Mutating an antibody Fv against a P2X purinoceptor 7-like protein

The surface covered by this antibody was made of short helices and the loops between them, with a run of acidic side chains on one side and a tyrosine-bearing loop on the other. It belonged to a P2X purinoceptor 7-like protein from Aplocheiloidei, and the sequence used may represent a single domain. All structures and outcomes here were model predictions, so experiments might show something different.

Target sequence: MPEAAAAETMEDRMAPVSEWCTCGHCSSLSPVENVCCRETPKVMNRCEQVGVYTCITDHPGFQLVALNPYVLQAVYGTYVQLFGEMPETMLNSRYRHLAYRNVVRWCWGYLGQHIRVVIPSCIVTRIRQEFPEDGLYRGFLPPLHF

Starting Fv: VH: QVQLQESGPGLVAPSQSLSITCTVSGFSLRSYIMNWVRQPPGKGLEWLGMINRFDLKSYNSALKSRLSISKDNSKSQVFLKMNSLHTDDTARYYCARNRGTSLKYWGQGTTLTVSS VL: DIVLTQSPASLSASVGETVTITCRASGNIGNTLAWYQQKQGKSPQLLVYSASNLADGVPSRFSGSGSGTQYSLKINSLQPEDFGSYYCQHLRYNLWTFGGGTKLEIK

Predicted starting complex, target first:
């Protein structure tokens, strides 16, 4: 029973995105992240408050909460005050991290240090689209034998 | 190879409760959204409710107070319960599996008659 | 809530004719509209999803179109197997809603 349940957990999330996405904006990421905003009550509540019937990424507040670099800059000041500076972080990597934190705070509120939530794949995808990996070549001096 | 099969009591008296089972095969119930739909004789389709991969449920707002949907992933079964039956609840009851925003796979349905 | 109104409720046509069935929503439903065919005594079958995409195995004589609140299903050159009932359906706020149906009969 326990072993069968564990095996089913991984297979359960491997269906193609076209089968489980009902918001139209999900991507296949990892089994843990293959979740739609329409399957996440806290995210759905934000949508319903303003009549967004499809995807949270169409919510007018999402642009401000997750995608506005000036909002993220201001939030970084508070982050640094609480946790110190993020180590060796490229700008877009910092923005993505802060955007995820802002979305979690926006939809779930404060969860405490040891509680994690699954951020729907449509949210992750849209944030990655806004803040792609910049400096894909980060100025690492790779061995010339690359 | 995707198969859905409804089974139910066939005939039930008014004011009693309905319990219908959808048994599925060819896929893992944990991975898909399941729906219940009914069709009264000679009439159109009426969506009743759904249960998703994470046991989140939604129901037809006009019927919500009388409906309950649940599932048992290990038995590959989805259940529909409806309380306080009326003769108007006489219909063919279907289960269906989603493909995204649409209902692609349907069972053959099972007929419920509510009669004294 | 969003009401779907199908027109006409009943339609008679001959083999070889082209027919159009409409589905009007009381509010914007986005790109979630689907069309189903139900033959007498059978379960519904998906024809069109996301307003205009044909489901696998559906003949190209079927086409869906529309946006916003107004949608249509067109059937070119009707065949004998096309007679039956047709339903539109939308998804909004995790609620699936069907239209009232259109019965397509042989003239």
């Amino acid at each position: 029973m326990p072993e069968a349940a564990a095996a089913e957990t991984m297979e359960d999330r491997m269906a193609p995105v076209s089968e489980w996405c009902t918001c139209g904006h999900c991507s296949s990421l990892s089994p843990v992240e293959n979740v739609c905003c329409r399957e996440t009550p806290k995210v759905m509540n934000r949508c319903e408050q303003v009549g967004v019937y499809t995807c949270i990424t169409d919510h007018p507040g999402f642009q401000l909460v997750a995608l506005n670099p000036y909002v993220l800059q201001a939030v970084y000041g508070t982050y640094v005050q609480l946790f110190g500076e993020m180590p060796e972080t490229m700008l877009n990597s910092r923005y993505r991290h802060l955007a995820y934190r802002n979305v979690v705070r926006w939809c779930w509120g404060y969860l405490g240090q040891h509680i994690r939530v699954v951020i729907p794949s449509c949210i992750v995808t849209r944030i990655r689209q806004e803040f792609p990996e910049d400096g894909l070549y980060r100025g690492f001096l790779p061995p010339l034998h690359f | 190879q995707v198969q859905l099969q409804e089974s139910g009591p066939g005939l039930v008296a008014p004011s009693q409760s309905l319990s219908i089972t959808c048994t599925v095969s060819g896929f893992s119930l944990r991975s898909y959204i399941m729906n219940w739909v009914r069709q009264p004789p000679g009439k159109g389709l009426e969506w009743l409710g759904m249960i998703n991969r994470f046991d989140l449920k939604s129901y037809n707002s006009a019927l919500k107070s009388r409906l309950s949907i649940s599932k048992d992933n290990s038995k590959s079964q989805v259940f529909l319960k409806m309380n306080s039956l009326h003769t108007d609840d006489t219909a063919r009851y279907y289960c269906a599996r989603n493909r995204g925003t649409s209902l692609k796979y349907w069972g053959q349905g099972t007929t419920l008659t509510v009669s004294s | 809530d969003i009401v779907l109104t199908q027109s006409p409720a009943s339609l008679s046509a001959s083999v070889g004719e082209t027919v159009t069935i409409t589905c009007r929503a009381s509010g914007n439903i986005g790109n979630t509209l689907a069309w189903y065919q139900q033959k007498q005594g059978k379960s519904p079958q998906l024809l069109v999803y996301s307003a205009s995409n044909l489901a696998d195995g559906v003949p190209s004589r079927f086409s869906g179109s529309g946006s916003g609140t107004q949608y249509s299903l067109k059937i070119n050159s009707l065949q004998p197997e096309d007679f039956g009932s047709y339903y539109c359906q939308h998804l909004r706020y995790n609620l699936w809603t069907f239209g009232g149906g259109t019965k397509l009969e042989i003239k």

Binder residues are marked HC or LC for the heavy or light chain, and unmarked residues belong to the target. Numbering runs sequentially along each chain and follows no antibody scheme. Each variant was made from the incumbent, the best design up to that point, and compared with it.

1. The first variant combined HC F54L with LC N94I. HC F54, in CDR-H2, lay against target R13, V35 and E39, while LC N94, in CDR-L3, hydrogen-bonded to R38 and its backbone. When these mutations were introduced, predicted binding declined sharply. The model could not place the antibody reliably. Leucine lacks the flat aromatic face and isoleucine has no polar side-chain atoms, so either loss could have been responsible.

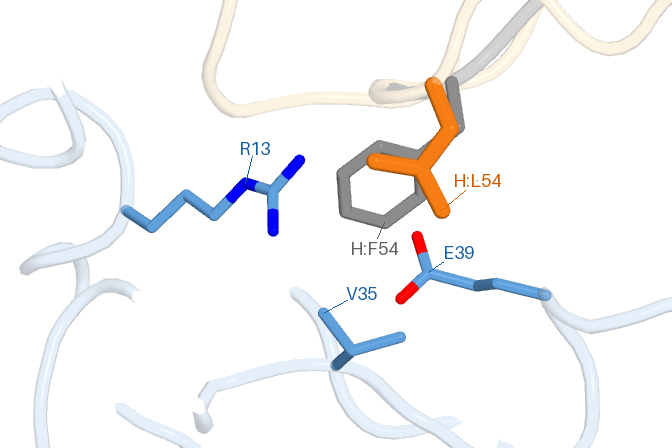
HC F54L beside target R13, V35 and E39, with the old side chain gray, the new one orange and target residues blue. Only one of the repeated predictions is pictured each time, with dashes for its possible hydrogen bonds; the description keeps to bonds found in a majority of the models.

2. HC D55G, LC N94L and LC W96I came next. HC D55 had no stable contact, LC N94 held R38, and LC W96 grazed T22. The mutations yielded a binder predicted to grip the target far less firmly. LC L94 rested on M44 without the bonds to R38, neither HC G55 nor LC I96 engaged the target, and HC L56 came away from E39. The new hydrophobic contact was probably poor compensation for the hydrogen bonds, although shrinking the tryptophan may also have unsettled the loop.

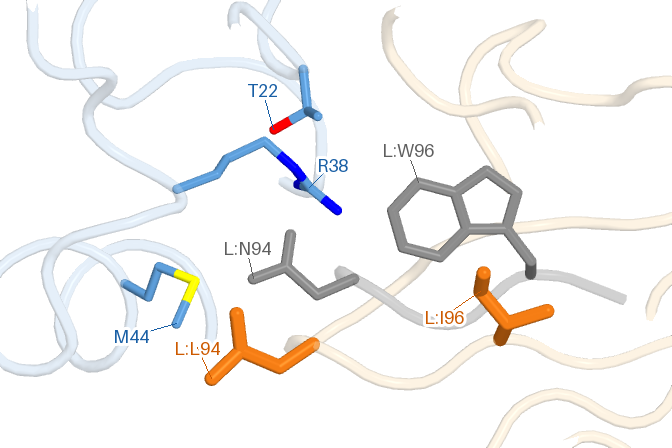
LC N94L and LC W96I with target T22, R38 and M44.

3. HC Y32R was paired with LC L91S. The tyrosine, in CDR-H1, lay over target A15 and E19, and the CDR-L3 leucine leaned on T22. This variant's computed grip was much looser than the starting design's, and no dependable complex emerged. Arginine might seem a natural partner for E19, but HC R97 already formed a salt bridge there. Crowded positive charge or lost nonpolar contact could have been the trouble.

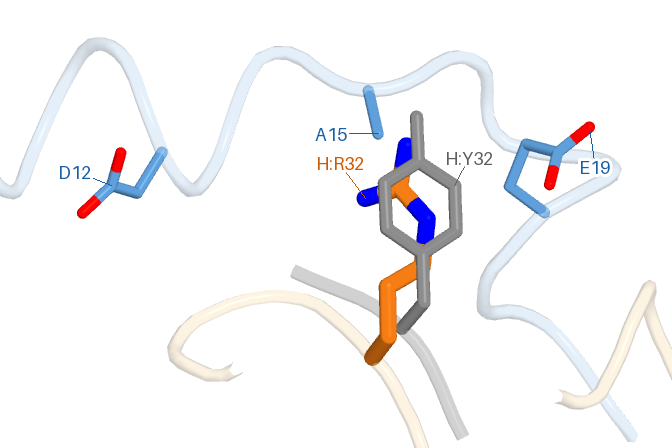
HC Y32R with target D12, A15 and E19.

4. This variant carried HC F54V, HC R97W and LC Y93P. HC F54 covered R13, V35 and E39, and HC R97 paired with E19. LC Y93 lay along E48, G51, V52 and Y53, hydrogen-bonding to the backbones of G51 and Y53. The modelled hold on the target was far weaker, with no well-defined binding mode. Tryptophan cannot form the salt bridge, valine covers little surface, and proline has neither an aromatic ring nor a backbone NH, so there were several plausible causes.

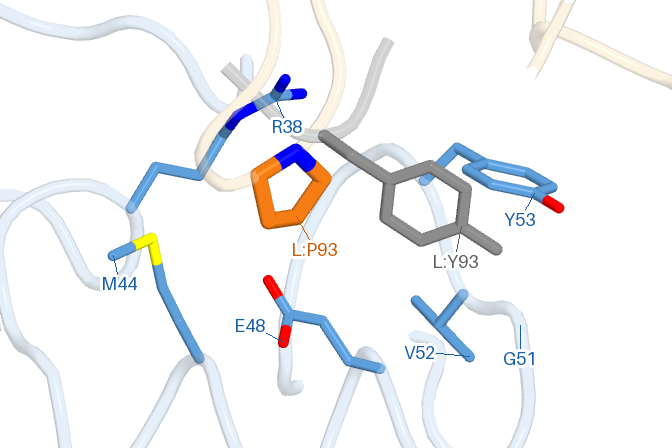
LC Y93P with target R38, M44, E48, G51, V52 and Y53.

5. HC F54H was joined by HC G100S and HC T101S in CDR-H3. Besides the phenylalanine's patch, these touched the backbone hydrogen bonds from HC G100 to S18 and E19, and the contact of HC T101 with T22. With the mutations in place, predicted binding fell steeply and the antibody's position became uncertain. Histidine keeps a ring but is smaller and more polar, and a side chain in place of glycine might obstruct the close approach of the two backbones. The effects could not be separated.

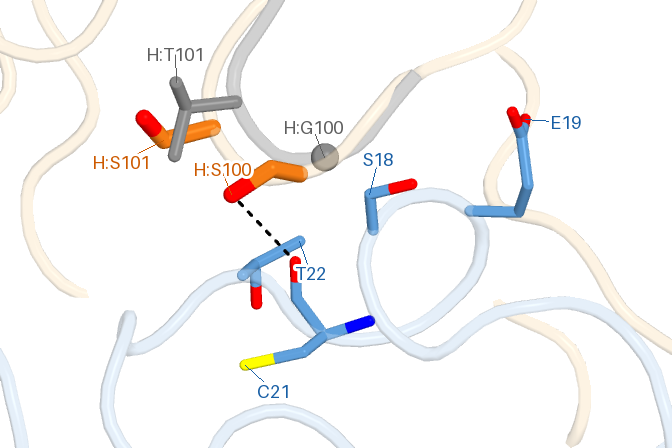
HC G100S and HC T101S with target S18, E19, C21 and T22.

6. HC S31T was combined with HC T101S. The serine hydrogen-bonded to the backbone of D12, and the threonine sat against T22. The pair yielded a binder predicted to grip the target more firmly, and it became the incumbent. HC T31 kept the D12 bond, while HC S101 only brushed C21 and T22. Elsewhere, HC Y32 gained a hydrogen bond to E19, HC N98 bonded to the E19 backbone, and LC Y93 reached M44. The salt bridge from HC R30 to D12 was lost, as were the contacts of HC Y32 with A15 and HC L56 with E39. Moving a methyl group from one loop to another may have let the heavy chain settle better around E19, but neither mutation was tested alone.

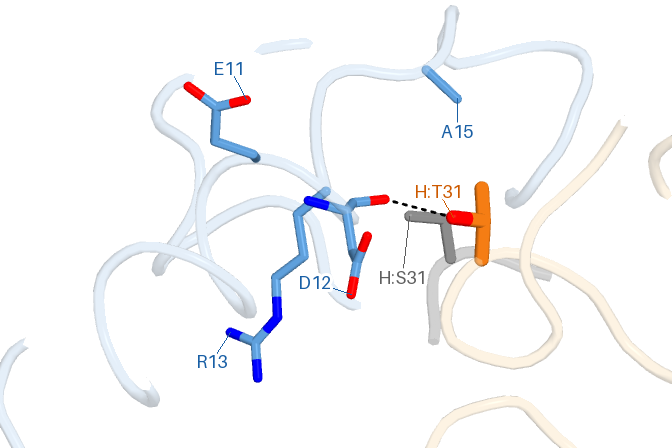
HC S31T with target E11, D12, R13 and A15.

7. The next mutations were HC R53M and HC G100N. The CDR-H2 arginine lay against W20, hydrogen-bonded to the N34 backbone and formed a salt bridge with E39, while the glycine bonded backbone to backbone with S18 and E19. The variant's predicted grip was far looser than the incumbent's, and it had no reliable placement. Methionine mimics arginine's aliphatic stem but supplies neither its charge nor its hydrogen-bond donors. Asparagine, like serine earlier, may also have been too bulky for the glycine's position.

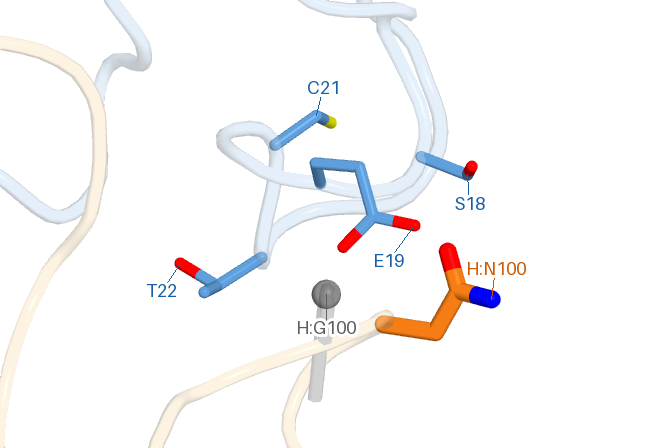
HC G100N with target S18, E19, C21 and T22.

8. HC S101T, a reversion, was tried with LC L91S. HC S101 lightly touched C21 and T22, and LC L91 pressed on T22 while its backbone hydrogen-bonded to R38. In this variant the computed hold was much weaker, and the model settled on no clear complex. Threonine had been compatible with the starting interface, which cast more suspicion on the loss of leucine, though the reversion could have contributed.

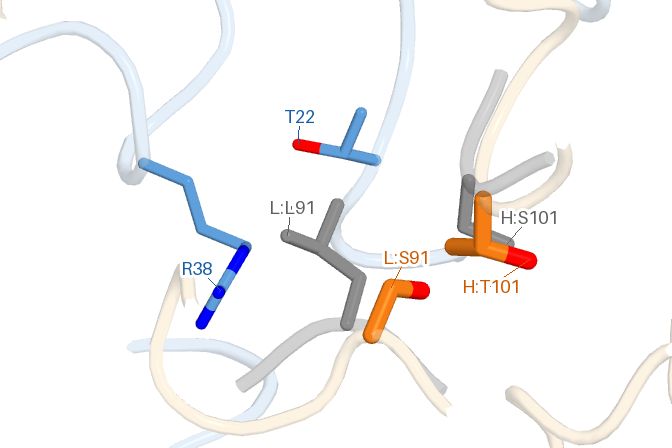
HC S101T and LC L91S with target T22 and R38.

9. HC F54K, HC R99Y and LC L91S were made together. HC F54 still covered R13, V35 and E39, HC R99 lay against E19 in a salt bridge, and LC L91 contacted T22 and R38. On their introduction, predicted binding dropped heavily, leaving no trustworthy structure. Lysine could in principle pair with E39, but it would also put positive charge near R13 and offer V35 little cover. Losing the salt bridge and the leucine may have compounded this.

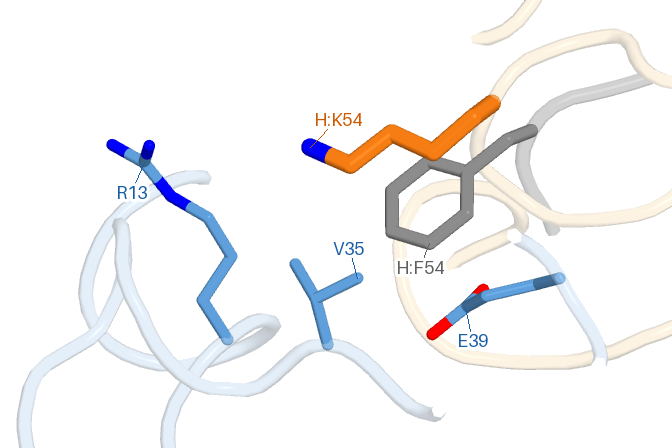
HC F54K with target R13, V35 and E39.

10. Two aromatic residues entered CDR-H2 as HC R53Y and HC L56F. The arginine engaged W20, N34 and E39, whereas the leucine just skimmed R38 and P41. The resulting binder was predicted to grip far less firmly and could not be positioned with confidence. Tyrosine, like methionine, leaves E39 without this positive partner, a plausible common cause, although the larger ring at HC 56 might also have been hard to accommodate.

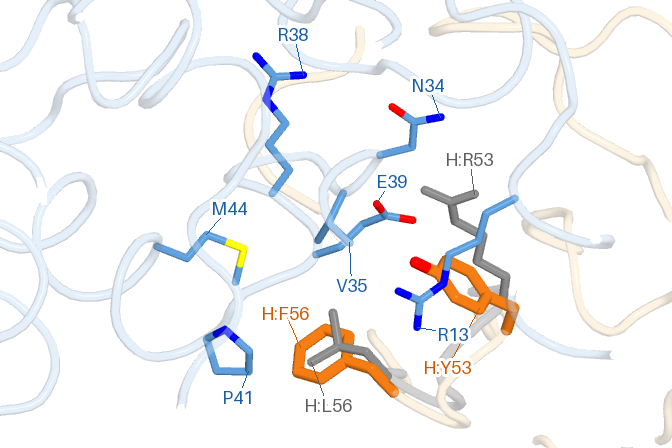
HC R53Y and HC L56F, laid onto the incumbent's pose, with target R13, N34, V35, R38, E39, P41 and M44.

11. This variant brought together HC Y32I, HC L56Q and LC I29L. HC Y32 rested on E19 and hydrogen-bonded to it, HC L56 was at the fringe of R38 and P41, and LC I29 grazed T54. Its modelled grip was tighter than before, and it became the incumbent. HC Q56 lay against E39 and hydrogen-bonded to its backbone, HC I32 stayed in contact with E19, and LC L29 remained peripheral. HC T31 traded its bond to the D12 backbone for one to E19 and leaned on A15, while LC W96 settled against T22. HC R99 let go of E19 altogether, so that salt bridge appeared dispensable. Glutamine's amide, suited to the polar edge at E39, offered an attractive explanation, but the gain belonged to the three mutations together.

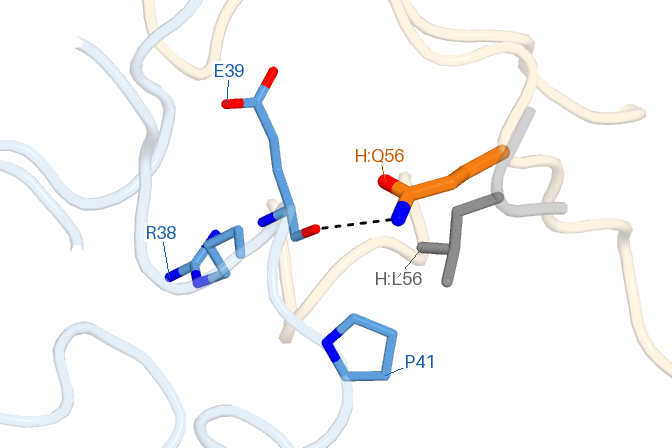
HC L56Q with target R38, E39 and P41.

12. HC F54L returned, now with LC N94A. The phenylalanine occupied its usual patch on R13, V35 and E39, and the asparagine hydrogen-bonded to the R38 backbone. The predicted hold on the target was far weaker, with no convincing arrangement of the complex. As in the first variant, both the ring and the amide were gone, so the result suggested that at least one of them mattered without showing which.

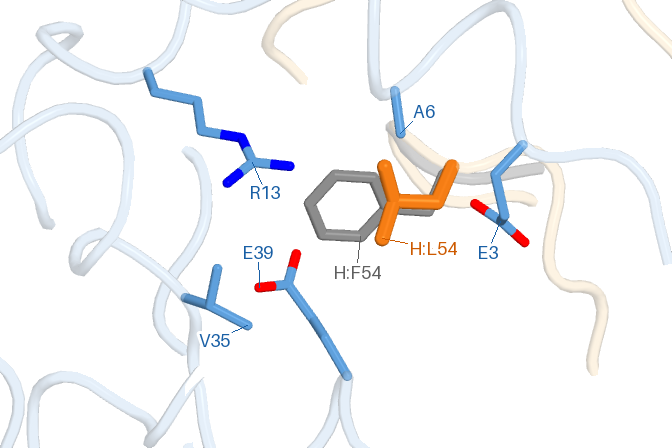
HC F54L, laid onto the incumbent's pose, with target E3, A6, R13, V35 and E39.

13. HC T31S was paired with HC F54I. The threonine touched D12 and A15 and hydrogen-bonded to E19, and the phenylalanine spanned R13, V35 and E39. When these were introduced, computed binding declined drastically and the pose became indeterminate. Serine had supported a defined complex in the starting design, making isoleucine the likelier culprit. Its branched shape may be unable to spread across the patch as a phenyl ring does.

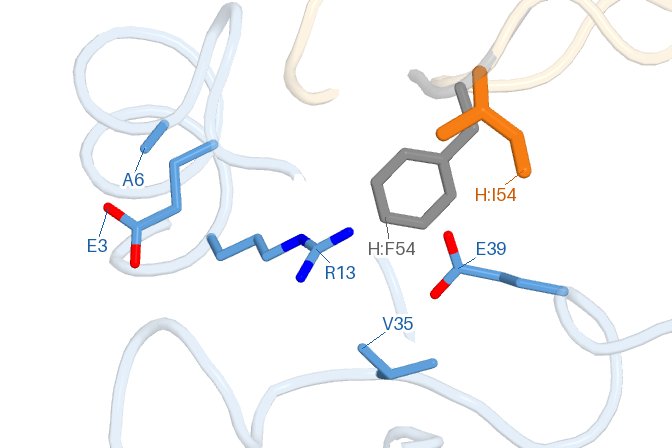
HC F54I with target E3, A6, R13, V35 and E39.

14. HC T31K accompanied LC L91Y and LC Y93L. HC T31 contacted D12, A15 and E19, and LC L91 lay on T22. LC Y93 stretched across M44, C47, E48, V52 and Y53, with backbone hydrogen bonds to R38 and Y53. These yielded a binder expected to grip much less firmly, for which no reliable complex was found. Leucine could retain the backbone bonds but probably not the tyrosine's broad coverage, and the other two mutations put large side chains into what may be snug sites.

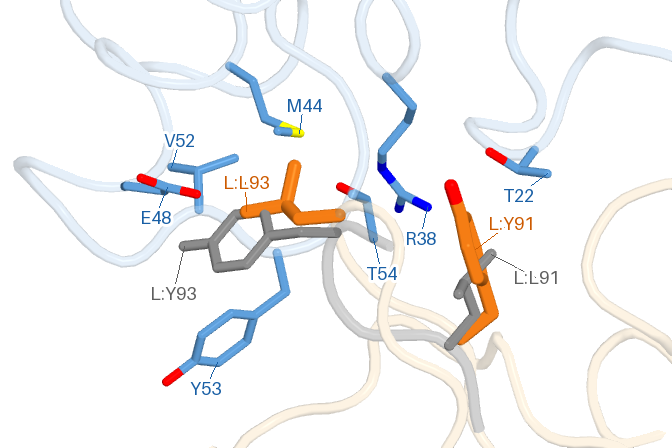
LC Y93L and LC L91Y, laid onto the incumbent's pose, with target T22, R38, M44, E48, V52, Y53 and T54.

15. HC D55K was combined with LC G30A. The aspartate made no lasting contact, and the CDR-L1 glycine only just reached T54. The variant's predicted grip was neither appreciably tighter nor looser, and the incumbent was retained. HC K55 also stayed clear of the target, while LC A30 brushed Y53 and T54. Both positions seemed peripheral enough to tolerate these changes, even a reversal of charge.

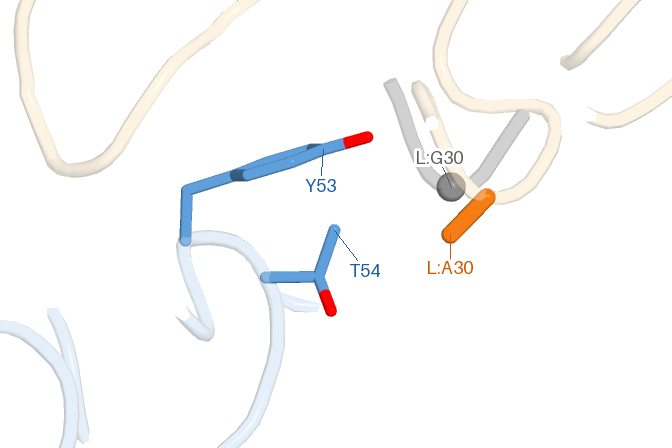
LC G30A with target Y53 and T54.

16. HC T31S, HC M34L and LC L91S were introduced together. HC T31 engaged D12, A15 and E19, HC M34 had no regular contact, and LC L91 sat against T22. In this variant the modelled hold was weaker, though the complex remained defined. HC S31 touched only D12, HC L34 stayed off the target, and LC S91 exchanged T22 for a hydrogen bond to R38. HC S28 gained a bond to D12, but HC I32 and HC N98 both lost E19. The looser setting of E19 and the missing leucine contact probably outweighed the new bonds. Evidently LC L91S did not always abolish the predicted pose.

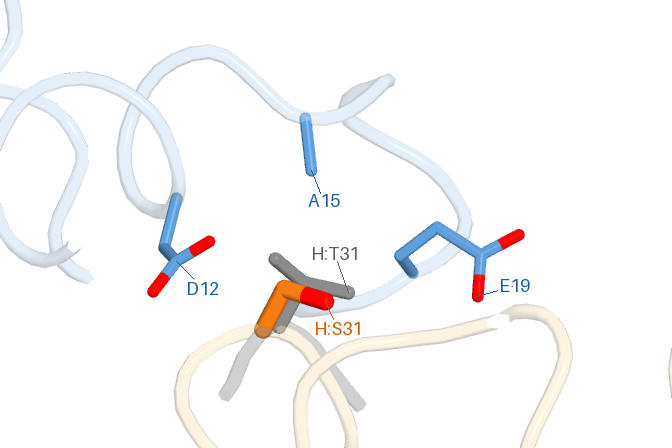
HC T31S with target D12, A15 and E19.

The best design overall was variant 11, carrying HC S31T and HC T101S from variant 6 along with HC Y32I, HC L56Q and LC I29L. It had a confidently modelled interface and was predicted to bind far better than the starting Fv.

Final Fv: VH: QVQLQESGPGLVAPSQSLSITCTVSGFSLRTIIMNWVRQPPGKGLEWLGMINRFDQKSYNSALKSRLSISKDNSKSQVFLKMNSLHTDDTARYYCARNRGSSLKYWGQGTTLTVSS VL: DIVLTQSPASLSASVGETVTITCRASGNLGNTLAWYQQKQGKSPQLLVYSASNLADGVPSRFSGSGSGTQYSLKINSLQPEDFGSYYCQHLRYNLWTFGGGTKLEIK

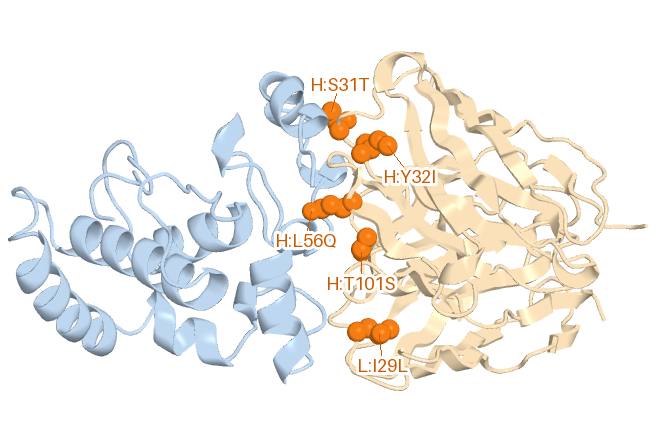
The final complex, with the target pale blue, the binder pale orange and side chains that differ from the start shown as orange spheres.

Against this target, the predictions favored a heavy chain that met the acidic residues with well-placed positive and polar groups. HC R30 paired with E8, HC R53 with E39 despite lying near R13, and HC R97 with E19. Around E19 they favored threonine at HC 31, isoleucine at HC 32, asparagine at HC 98 and a compact CDR-H3 with glycine at HC 100 and serine at HC 101. CDR-H2 did best with phenylalanine at HC 54 over R13, V35 and E39, and glutamine at HC 56 reaching the E39 backbone. On the light chain, the preferred set was LC L91 and LC W96 against T22, LC Y93 across the surface from M44 to Y53, and the amide of LC N94 at R38.

The predictions argued against replacing HC F54, HC R53, HC G100, LC L91, LC Y93 or LC N94, since every variant that did so fared worse, though always in company with other mutations. Nor did they reward simply adding positive charge near the acidic surface. HC 55 and LC 30 appeared to leave some room for change.